An antibody Fv against a T9SS type A sorting domain-containing protein

The starting design was an antibody Fv of 223 residues, set against the strands and adjoining loops of a T9SS type A sorting domain-containing protein from Prevotellaceae.

Target sequence: MTTIASDNFSRYQVSPNPTRDGYVNVRVELTELDALVLRLYAPNGALLQTEQHDADNYHATRLYLPVAGTYVLEMLSRGTKRSVKLIRR

Starting design: VH: QVQLKESGPGLVAPSQSLSITCTVSGFSLTDYSVNWVRQPPGKGLEWLGMIDSDGATYYNSALKSRLSISKDNSKSQVFLKMNSLHTDDTARYYCARERNTILDYWGQGTTLTVSS VL: DIQMTQSPASLSASVGETVTITCRASGNVGNLLAWYQQKQGKSPQLLVYYVNKLADGVPSRFSGSGSGTQYSLKINSLQPEDFGSYYCQHSRTFPLTFGGGTKLEIK

Here is the predicted structure of the unmutated complex.
């Protein structure tokens, strides 16, 4: 799903979504250079992983979803937070 | 049998554009990502970019202003386009299938020579 | 971007020796580290994935290890068919960079 954010998030995309092998590529474009924090929550709500990425206006990384289900990815930059569902089949 | 085969123009003049086609068989482009990698003569491997099963693209940072990757799922083809060619773009160009973050099948590669 | 510094750039060794090739990542790549073998005139082939898992058909004399930012490929009891070039690659963040390669020559 691709969404255009209004604050520091100009655009973000997660793909493939759904994922079959558990890997999802995450691309985040920011209007200003800033660090990016990613938080991945399991289907049961537990925080699985936090990643911090050095300041940039373009961030692209991979996340792993270990079991089938619906996950929540939170993306944080400059106090602005966005969330997206990630699905592993 | 998973197979990938690259085809391209062979020889191109500087400042022109490159278009290389990767034709795949034995798997669906809706299920797997495809990566492009090049290797200049006598040198190492350089990752160029990839297109995932959903069609999202990712590029080498130094080259992204000149690169475009696209695909046609129904024809089992992935396309690499590169503009404003330099002699430094002379290399063997490979496409490779990505599975579980790794490049498990590679094409034989096609050579591009950029020369006046 | 994460850079992969691979060493040595070239290596000569005799049949039966044990050799080690190293890759250092400029950032944490976790388990998303693979090794590729390229014999002269051929396409690269997957050798090791997820740091330490052997691809199908790869002899057990090959082994991978490492974590975080330091990774190694070890070849025990070197054989003549092991001649060629070896590349590490991370797949943690984009771009998916390769190491500079190691050319292995058999004495």
């Amino acid at each position: 799903m691709t969404t255009i954010a209004s604050d520091n998030f100009s655009r973000y995309q997660v793909s493939p979504n759904p994922t079959r092998d558990g890997y999802v590529n995450v691309r985040v474009e920011l209007t200003e250079l800033d660090a990016l924090v990613l938080r991945l929550y399991a289907p049961n709500g537990a925080l699985l992983q936090t990643e911090q990425h050095d300041a940039d206006n373009y961030h692209a990384t991979r996340l792993y979803l270990p079991v089938a289900g619906t996950y929540v990815l939170e993306m944080l930059s400059r106090g602005t937070k966005r969330s997206v569902k990630l699905i592993r089949r | 049998q998973v197979q990938l085969k690259e085809s391209g123009p062979g020889l191109v003049a500087p400042s022109q554009s490159l278009s290389i086609t990767c034709t795949v068989s034995g798997f669906s482009l809706t299920d797997y990502s495809v990566n492009w990698v090049r290797q200049p003569p006598g040198k190492g491997l350089e990752w160029l970019g990839m297109i995932d099963s959903d069609g999202a693209t990712y590029y080498n940072s130094a080259l992204k202003s000149r690169l475009s990757i696209s695909k046609d799922n129904s024809k089992s083809q992935v396309f690499l386009k590169m503009n404003s060619l330099h002699t430094d773009d002379t290399a063997r160009y490979y496409c490779a299938r990505e599975r579980n973050t790794i490049l498990d099948y590679w094409g034989q590669g096609t050579t591009l020579t950029v020369s006046s | 971007d994460i850079q992969m510094t691979q060493s040595p750039a070239s290596l000569s060794a005799s049949v039966g020796e044990t050799v080690t090739i190293t890759c250092r990542a400029s950032g944490n790549v976790g388990n998303l580290l693979a090794w590729y073998q390229q014999k002269q005139g051929k396409s690269p082939q997957l050798l090791v994935y997820y740091v330490n898992k052997l691809a199908d058909g790869v002899p057990s004399r090959f082994s991978g290890s490492g974590s975080g930012t330091q990774y190694s490929l070890k070849i025990n009891s070197l054989q003549p068919e092991d001649f060629g070039s070896y590349y590490c690659q991370h797949s943690r963040t984009f771009p998916l960079t390769f190491g500079g390669g190691t050319k292995l020559e058999i004495k």

Every gain, loss and neutral effect described here was a computational estimate rather than a measurement, as was every structure. Binder residues are marked VH or VL and numbered sequentially along each chain, and unmarked residues belong to the target.

At the start, VH D31 made a salt bridge with target R20. In CDR-H2, VH D52 and VH D54 lay along S15, P16 and N17, while VH Y58 rested on N25, R27 and A60. From CDR-H3, VH E98 paired with R62, and VH T101 touched R62 and Y23, which also met VL L32 and VL Y50. CDR-L3 formed hydrogen bonds along target residues A60 to R62, with VL R92 reaching E51 and VL F94 covering N25, A60, T61 and R62. Each mutant was made from, and compared with, the best design so far, called the parent.

Mutant 1. In the event of VH D31S and VL F94E, affinity for the target was predicted to fall sharply. The mutant could not be placed reliably on the target, so its contacts were unknown. Serine removed the charge that had paired with R20, and glutamate put an acid where a ring had covered N25 and A60 to R62. Either loss could have been responsible, and the parent was kept.

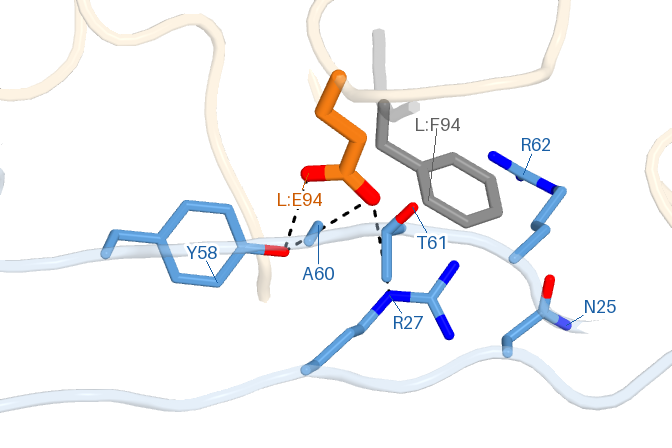
VL F94E is shown beside target N25, R27, Y58, A60, T61 and R62, with the old side chain gray, the new one orange and target residues blue. In every panel, a dashed line is a polar contact in that particular model; the text counts only contacts that most of the models share.

Mutant 2. With VH D52L and VH D54F in place, the binder was predicted to underperform the parent by a wide margin. The aspartates had formed hydrogen bonds to S15 and the backbone of N17, respectively, which neither new side chain could make. No dependable pose emerged, perhaps because this polar stretch was a poor home for bulky hydrophobic groups. Both substitutions were dropped.

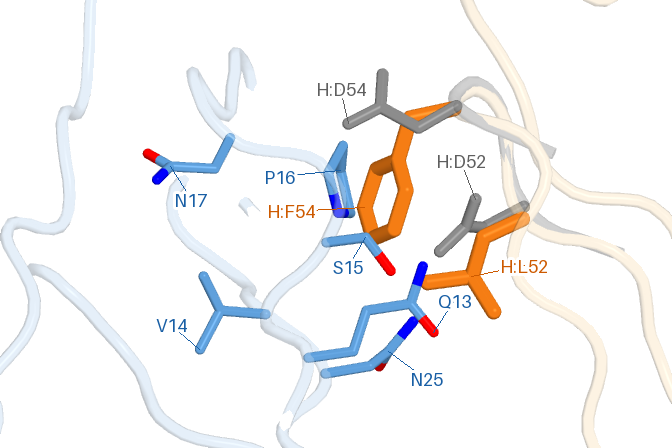
VH D52L and VH D54F are laid onto the parent's pose near target S15, P16, N17 and N25.

Mutant 3. The VH Y58F and VH I102T substitutions boosted predicted affinity for the target. Without the hydroxyl, the ring of VH F58 still lay against N25, R27 and A60, and VH D52 gained a hydrogen bond to N25. VH position 102 had no lasting contact before or after. Removing the hydroxyl may have let CDR-H2 settle around N25, but the two effects were not separated. This mutant became the parent.

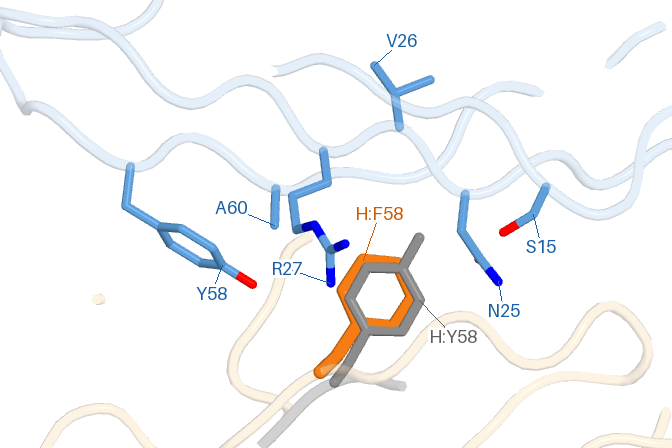
VH Y58F is shown with target S15, N25, R27 and A60.

Mutant 4. Following VL T93R and VL L96W, the target was expected to be bound far worse than by the parent. VL T93 had leaned on T61, and VL L96 had only grazed R62. The mutant gave no trustworthy pose. Two larger side chains may have crowded CDR-L3 away from the strand, and the new arginine may have been repelled by R62. Neither was retained.

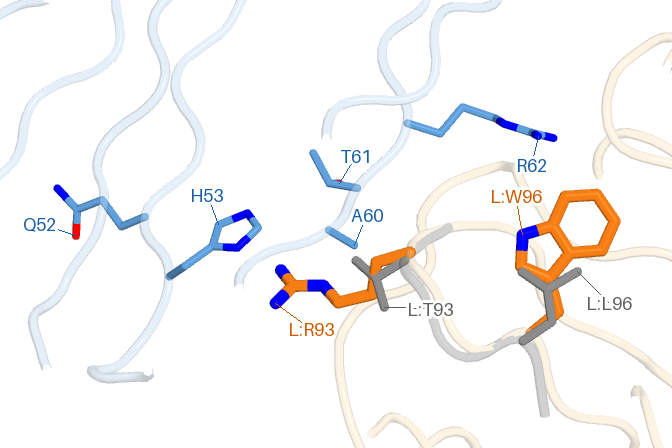
VL T93R and VL L96W are shown with target H53, A60, T61 and R62.

Mutant 5. The model suggested that VL L32E and VL F94K left affinity much lower than before. Both put charges in place of hydrophobic side chains, one from against Y23 and the other from the patch around N25 and A60. The resulting pose was too uncertain to read, though lost packing and the cost of stripping water from charged groups were plausible causes. The parent stood.

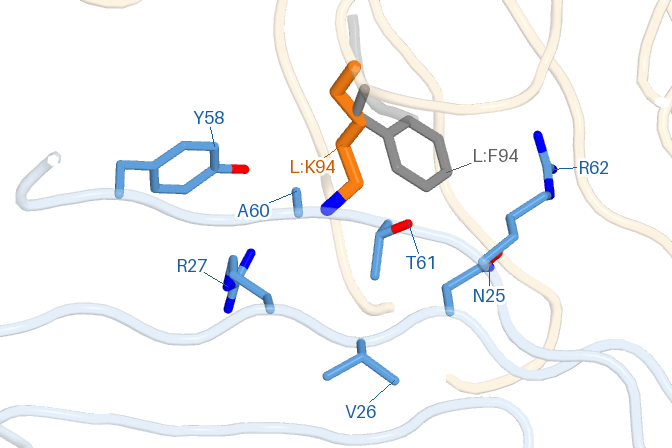
VL F94K is laid onto the parent's pose near target N25, R27, A60, T61 and R62.

Mutant 6. The sequence containing VH D54S and VL R92Y was predicted to bind far more loosely. VH D54 had touched P16 and bonded to the backbone of N17, whereas serine merely brushed S15. At VL position 92, the salt bridge with E51 gave way to a hydrogen bond from uncharged tyrosine. The pose also shifted, suggesting that one or both sites had served as anchors. The pair was discarded.

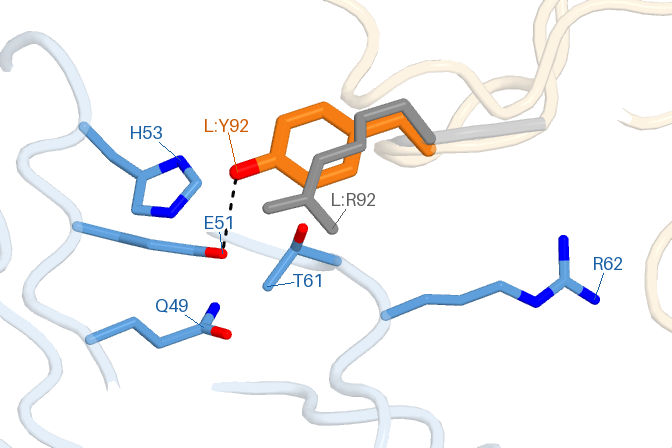
VL R92Y is shown with target E51, H53, T61 and R62.

Mutant 7. Given VH T57I and VL F94Y, affinity was expected to drop steeply. VH position 57 kept its backbone hydrogen bond to R27. VL Y94 gained a hydrogen bond to N25 but lost the packing on T61 and R62 and the backbone bond with A60. The bonds from VH D52 to N25 and from VL R92 to T61 also disappeared. The added hydroxyl may have displaced the ring and competed for N25, although the isoleucine could have contributed. Neither substitution went forward.

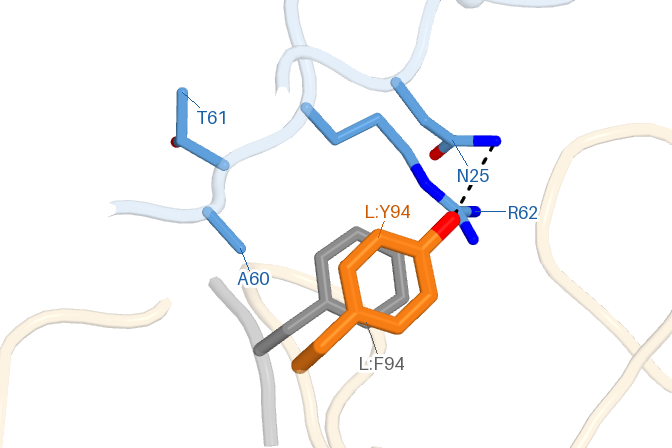
VL F94Y is shown with target N25, A60, T61 and R62.

Mutant 8. With VH S53T and VH F58Y in place, the modelled binder fell far short of the parent. The restored tyrosine met the same target residues as phenylalanine, while VH position 53 lost its faint contact with P16. Its neighbour VH D54 let go of P16 and N17, and VL Y50 lost a hydrogen bond it had made to Y23 in the parent. Branched threonine might have distorted CDR-H2, but the returning hydroxyl could not be excluded. The parent remained.

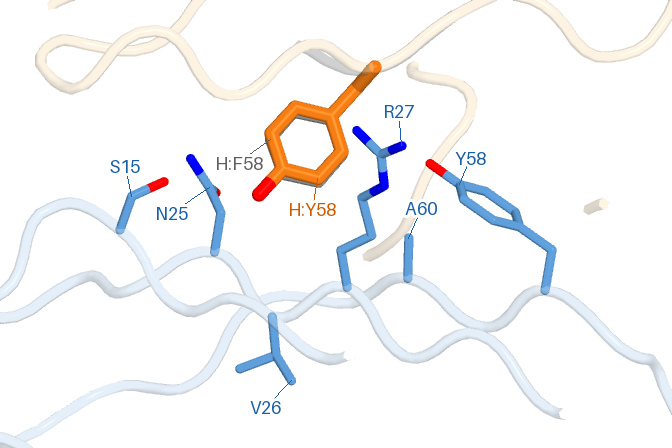
VH F58Y is shown with target S15, N25, R27 and A60.

Mutant 9. The VH T101V and VL Y50F substitutions largely spared predicted affinity. Valine, similar in shape to threonine, kept the contacts with Y23 and R62. VL F50 rested against Y23 where tyrosine had made a hydrogen bond. Neither hydroxyl therefore seemed essential, but without a clear gain the parent was kept.

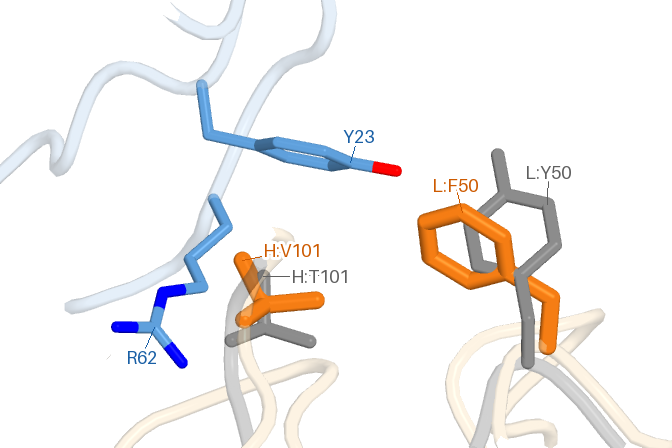
VH T101V and VL Y50F are shown with target Y23 and R62.

Mutant 10. Following VH A56V and VH N100G, the target was predicted to be bound better than by the parent. Alanine had scarcely reached Q13 and S15, and the larger valine packed against both. VH N100 had only skimmed D21 and Y23 in the parent, whereas glycine recovered a backbone hydrogen bond to D21 seen in the starting design. A filled gap, a more flexible CDR-H3 or both apparently outweighed the loss of the hydrogen bond from VL Y50 to Y23. This mutant became the parent.

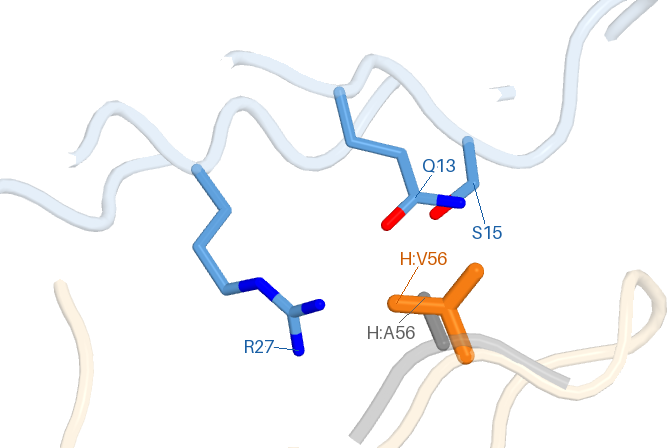
VH A56V is shown with target Q13, S15 and R27.

Mutant 11. The model suggested that VL N52S and VL L96G left affinity about where it was. VL position 52 had no stable contact in either form, and glycine gave up only a marginal touch on R62. Both original side chains probably contributed little to the interface. The substitutions were not carried forward.

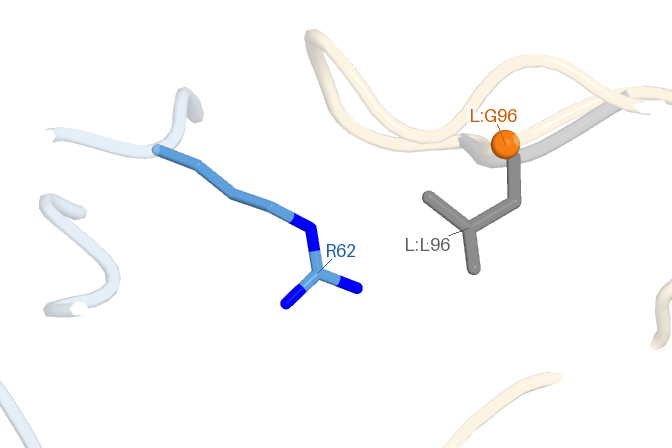
VL L96G is shown with target R62.

Mutant 12. The sequence containing VH F58I and VL Y50F was computed to bind more loosely. Isoleucine reached N25 but no longer R27 or A60, and VH D54 lost contact with S15. VL position 50 lay against Y23 in both forms. Since VL Y50F had been tolerated in mutant 9, the loss of the broad, flat ring of VH F58 was the likelier cause. The parent was retained.

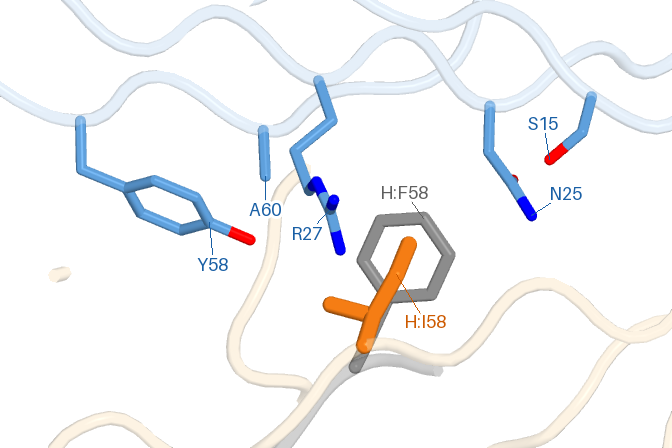
VH F58I is shown with target N25, R27, Y58 and A60.

Mutant 13. In the event of VH F58D and VL L32N, affinity was predicted to decrease greatly. Aspartate traded the ring's packing for a salt bridge with R27, and asparagine lost the leucine's contact with Y23. The backbone hydrogen bonds from VH T57 to R27 and from VL S91 to R62 also broke. VH D52 picked up P16, and VL T93 exchanged its packing on T61 for a bond to the backbone of A60. The new contacts apparently could not repay the losses, and the mutant was set aside.

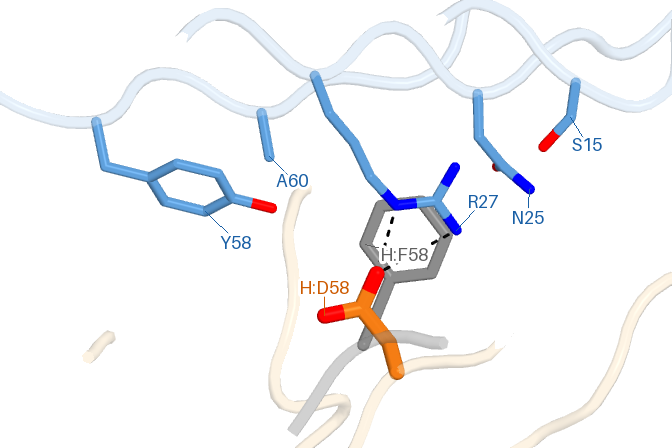
VH F58D is shown with target N25, R27, Y58 and A60.

Mutant 14. With VH R99A and VL R92K in place, the binder was predicted to outperform the parent. VH position 99 hardly touched D21 before or after. Lysine preserved the salt bridge with E51 and the backbone bonds to T61 and R62, while another hydrogen bond moved from T61 to the backbone of R62. VH D54 lost its contact with S15, as did VL F94 with T61. These contacts did not clearly explain the gain, and both substitutions passed into the parent.

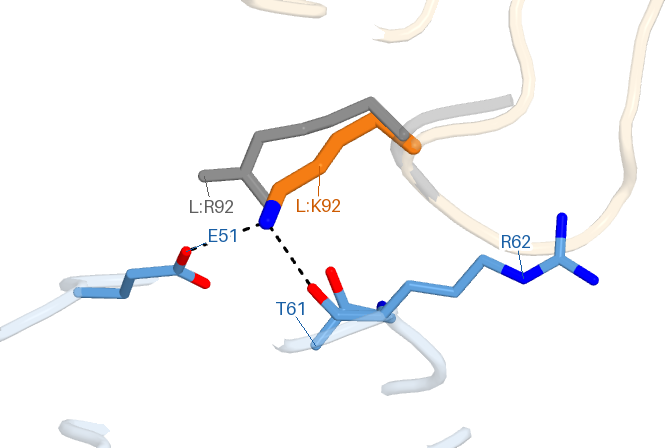
VL R92K is shown with target E51, T61 and R62.

Mutant 15. The VH F58A and VH T101V substitutions severely compromised predicted affinity. Alanine kept only a trace of contact with R27, while valine still met Y23 and R62. Hydrogen bonds were lost from VH D52 to N25, VL S91 to R62 and VL K92 to T61, although VL T93 gained one to the backbone of A60. Valine had been tolerated in mutant 9, so the missing ring probably unsettled both chains. The parent was kept.

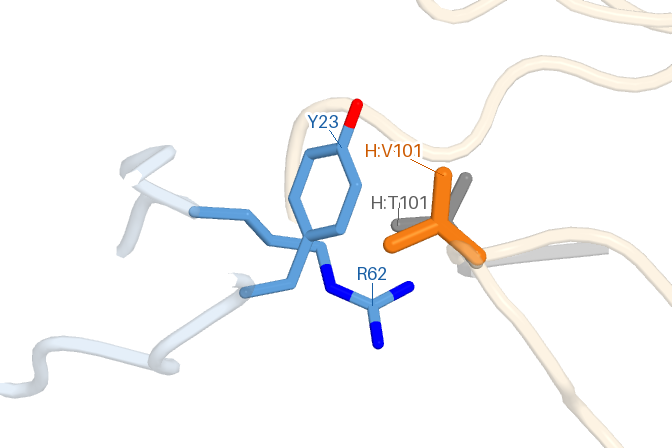
VH T101V is shown with target Y23 and R62.

The best design overall was mutant 14, which was predicted to bind far better than the start. It carried VH A56V, VH Y58F, VH R99A, VH N100G, VH I102T and VL R92K.

Final design: VH: QVQLKESGPGLVAPSQSLSITCTVSGFSLTDYSVNWVRQPPGKGLEWLGMIDSDGVTFYNSALKSRLSISKDNSKSQVFLKMNSLHTDDTARYYCAREAGTTLDYWGQGTTLTVSS VL: DIQMTQSPASLSASVGETVTITCRASGNVGNLLAWYQQKQGKSPQLLVYYVNKLADGVPSRFSGSGSGTQYSLKINSLQPEDFGSYYCQHSKTFPLTFGGGTKLEIK

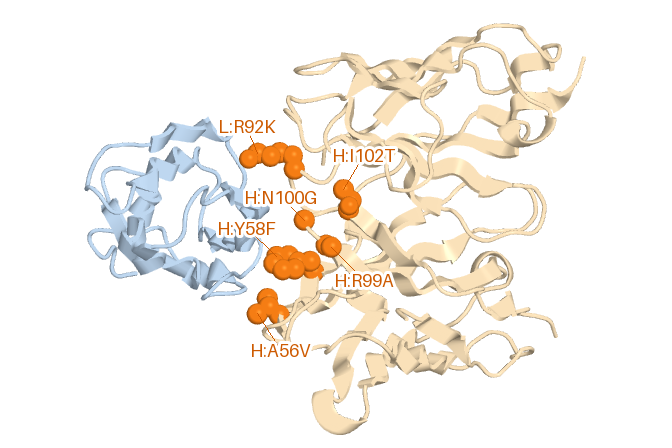
The whole final complex is shown with the target pale blue, the binder pale orange and the side chains that differ from the start as orange spheres.

Because substitutions came in pairs, preferences at single positions remained inferences. The predictions favored phenylalanines at VH 58 and VL 94, together covering target N25, R27, A60 and R62. Around them, they favored aspartates at VH 52 and VH 54 for the polar stretch from S15 to N17, a positive side chain at VL 92 for E51, and leucine at VL 32 against Y23. The acids VH D31 and VH E98 stayed paired with R20 and R62, though the latter was never varied. Valine at VH 56, alanine at VH 99 and glycine at VH 100 accompanied gains, while the hydroxyls of VH T101 and VL Y50 appeared dispensable. The predictions went against removing either central ring or adding a hydroxyl to it, even when a new polar contact formed. They also disfavored hydrophobic replacements for the CDR-H2 aspartates, polar ones for VL L32, and added bulk at VL 93 and VL 96 together.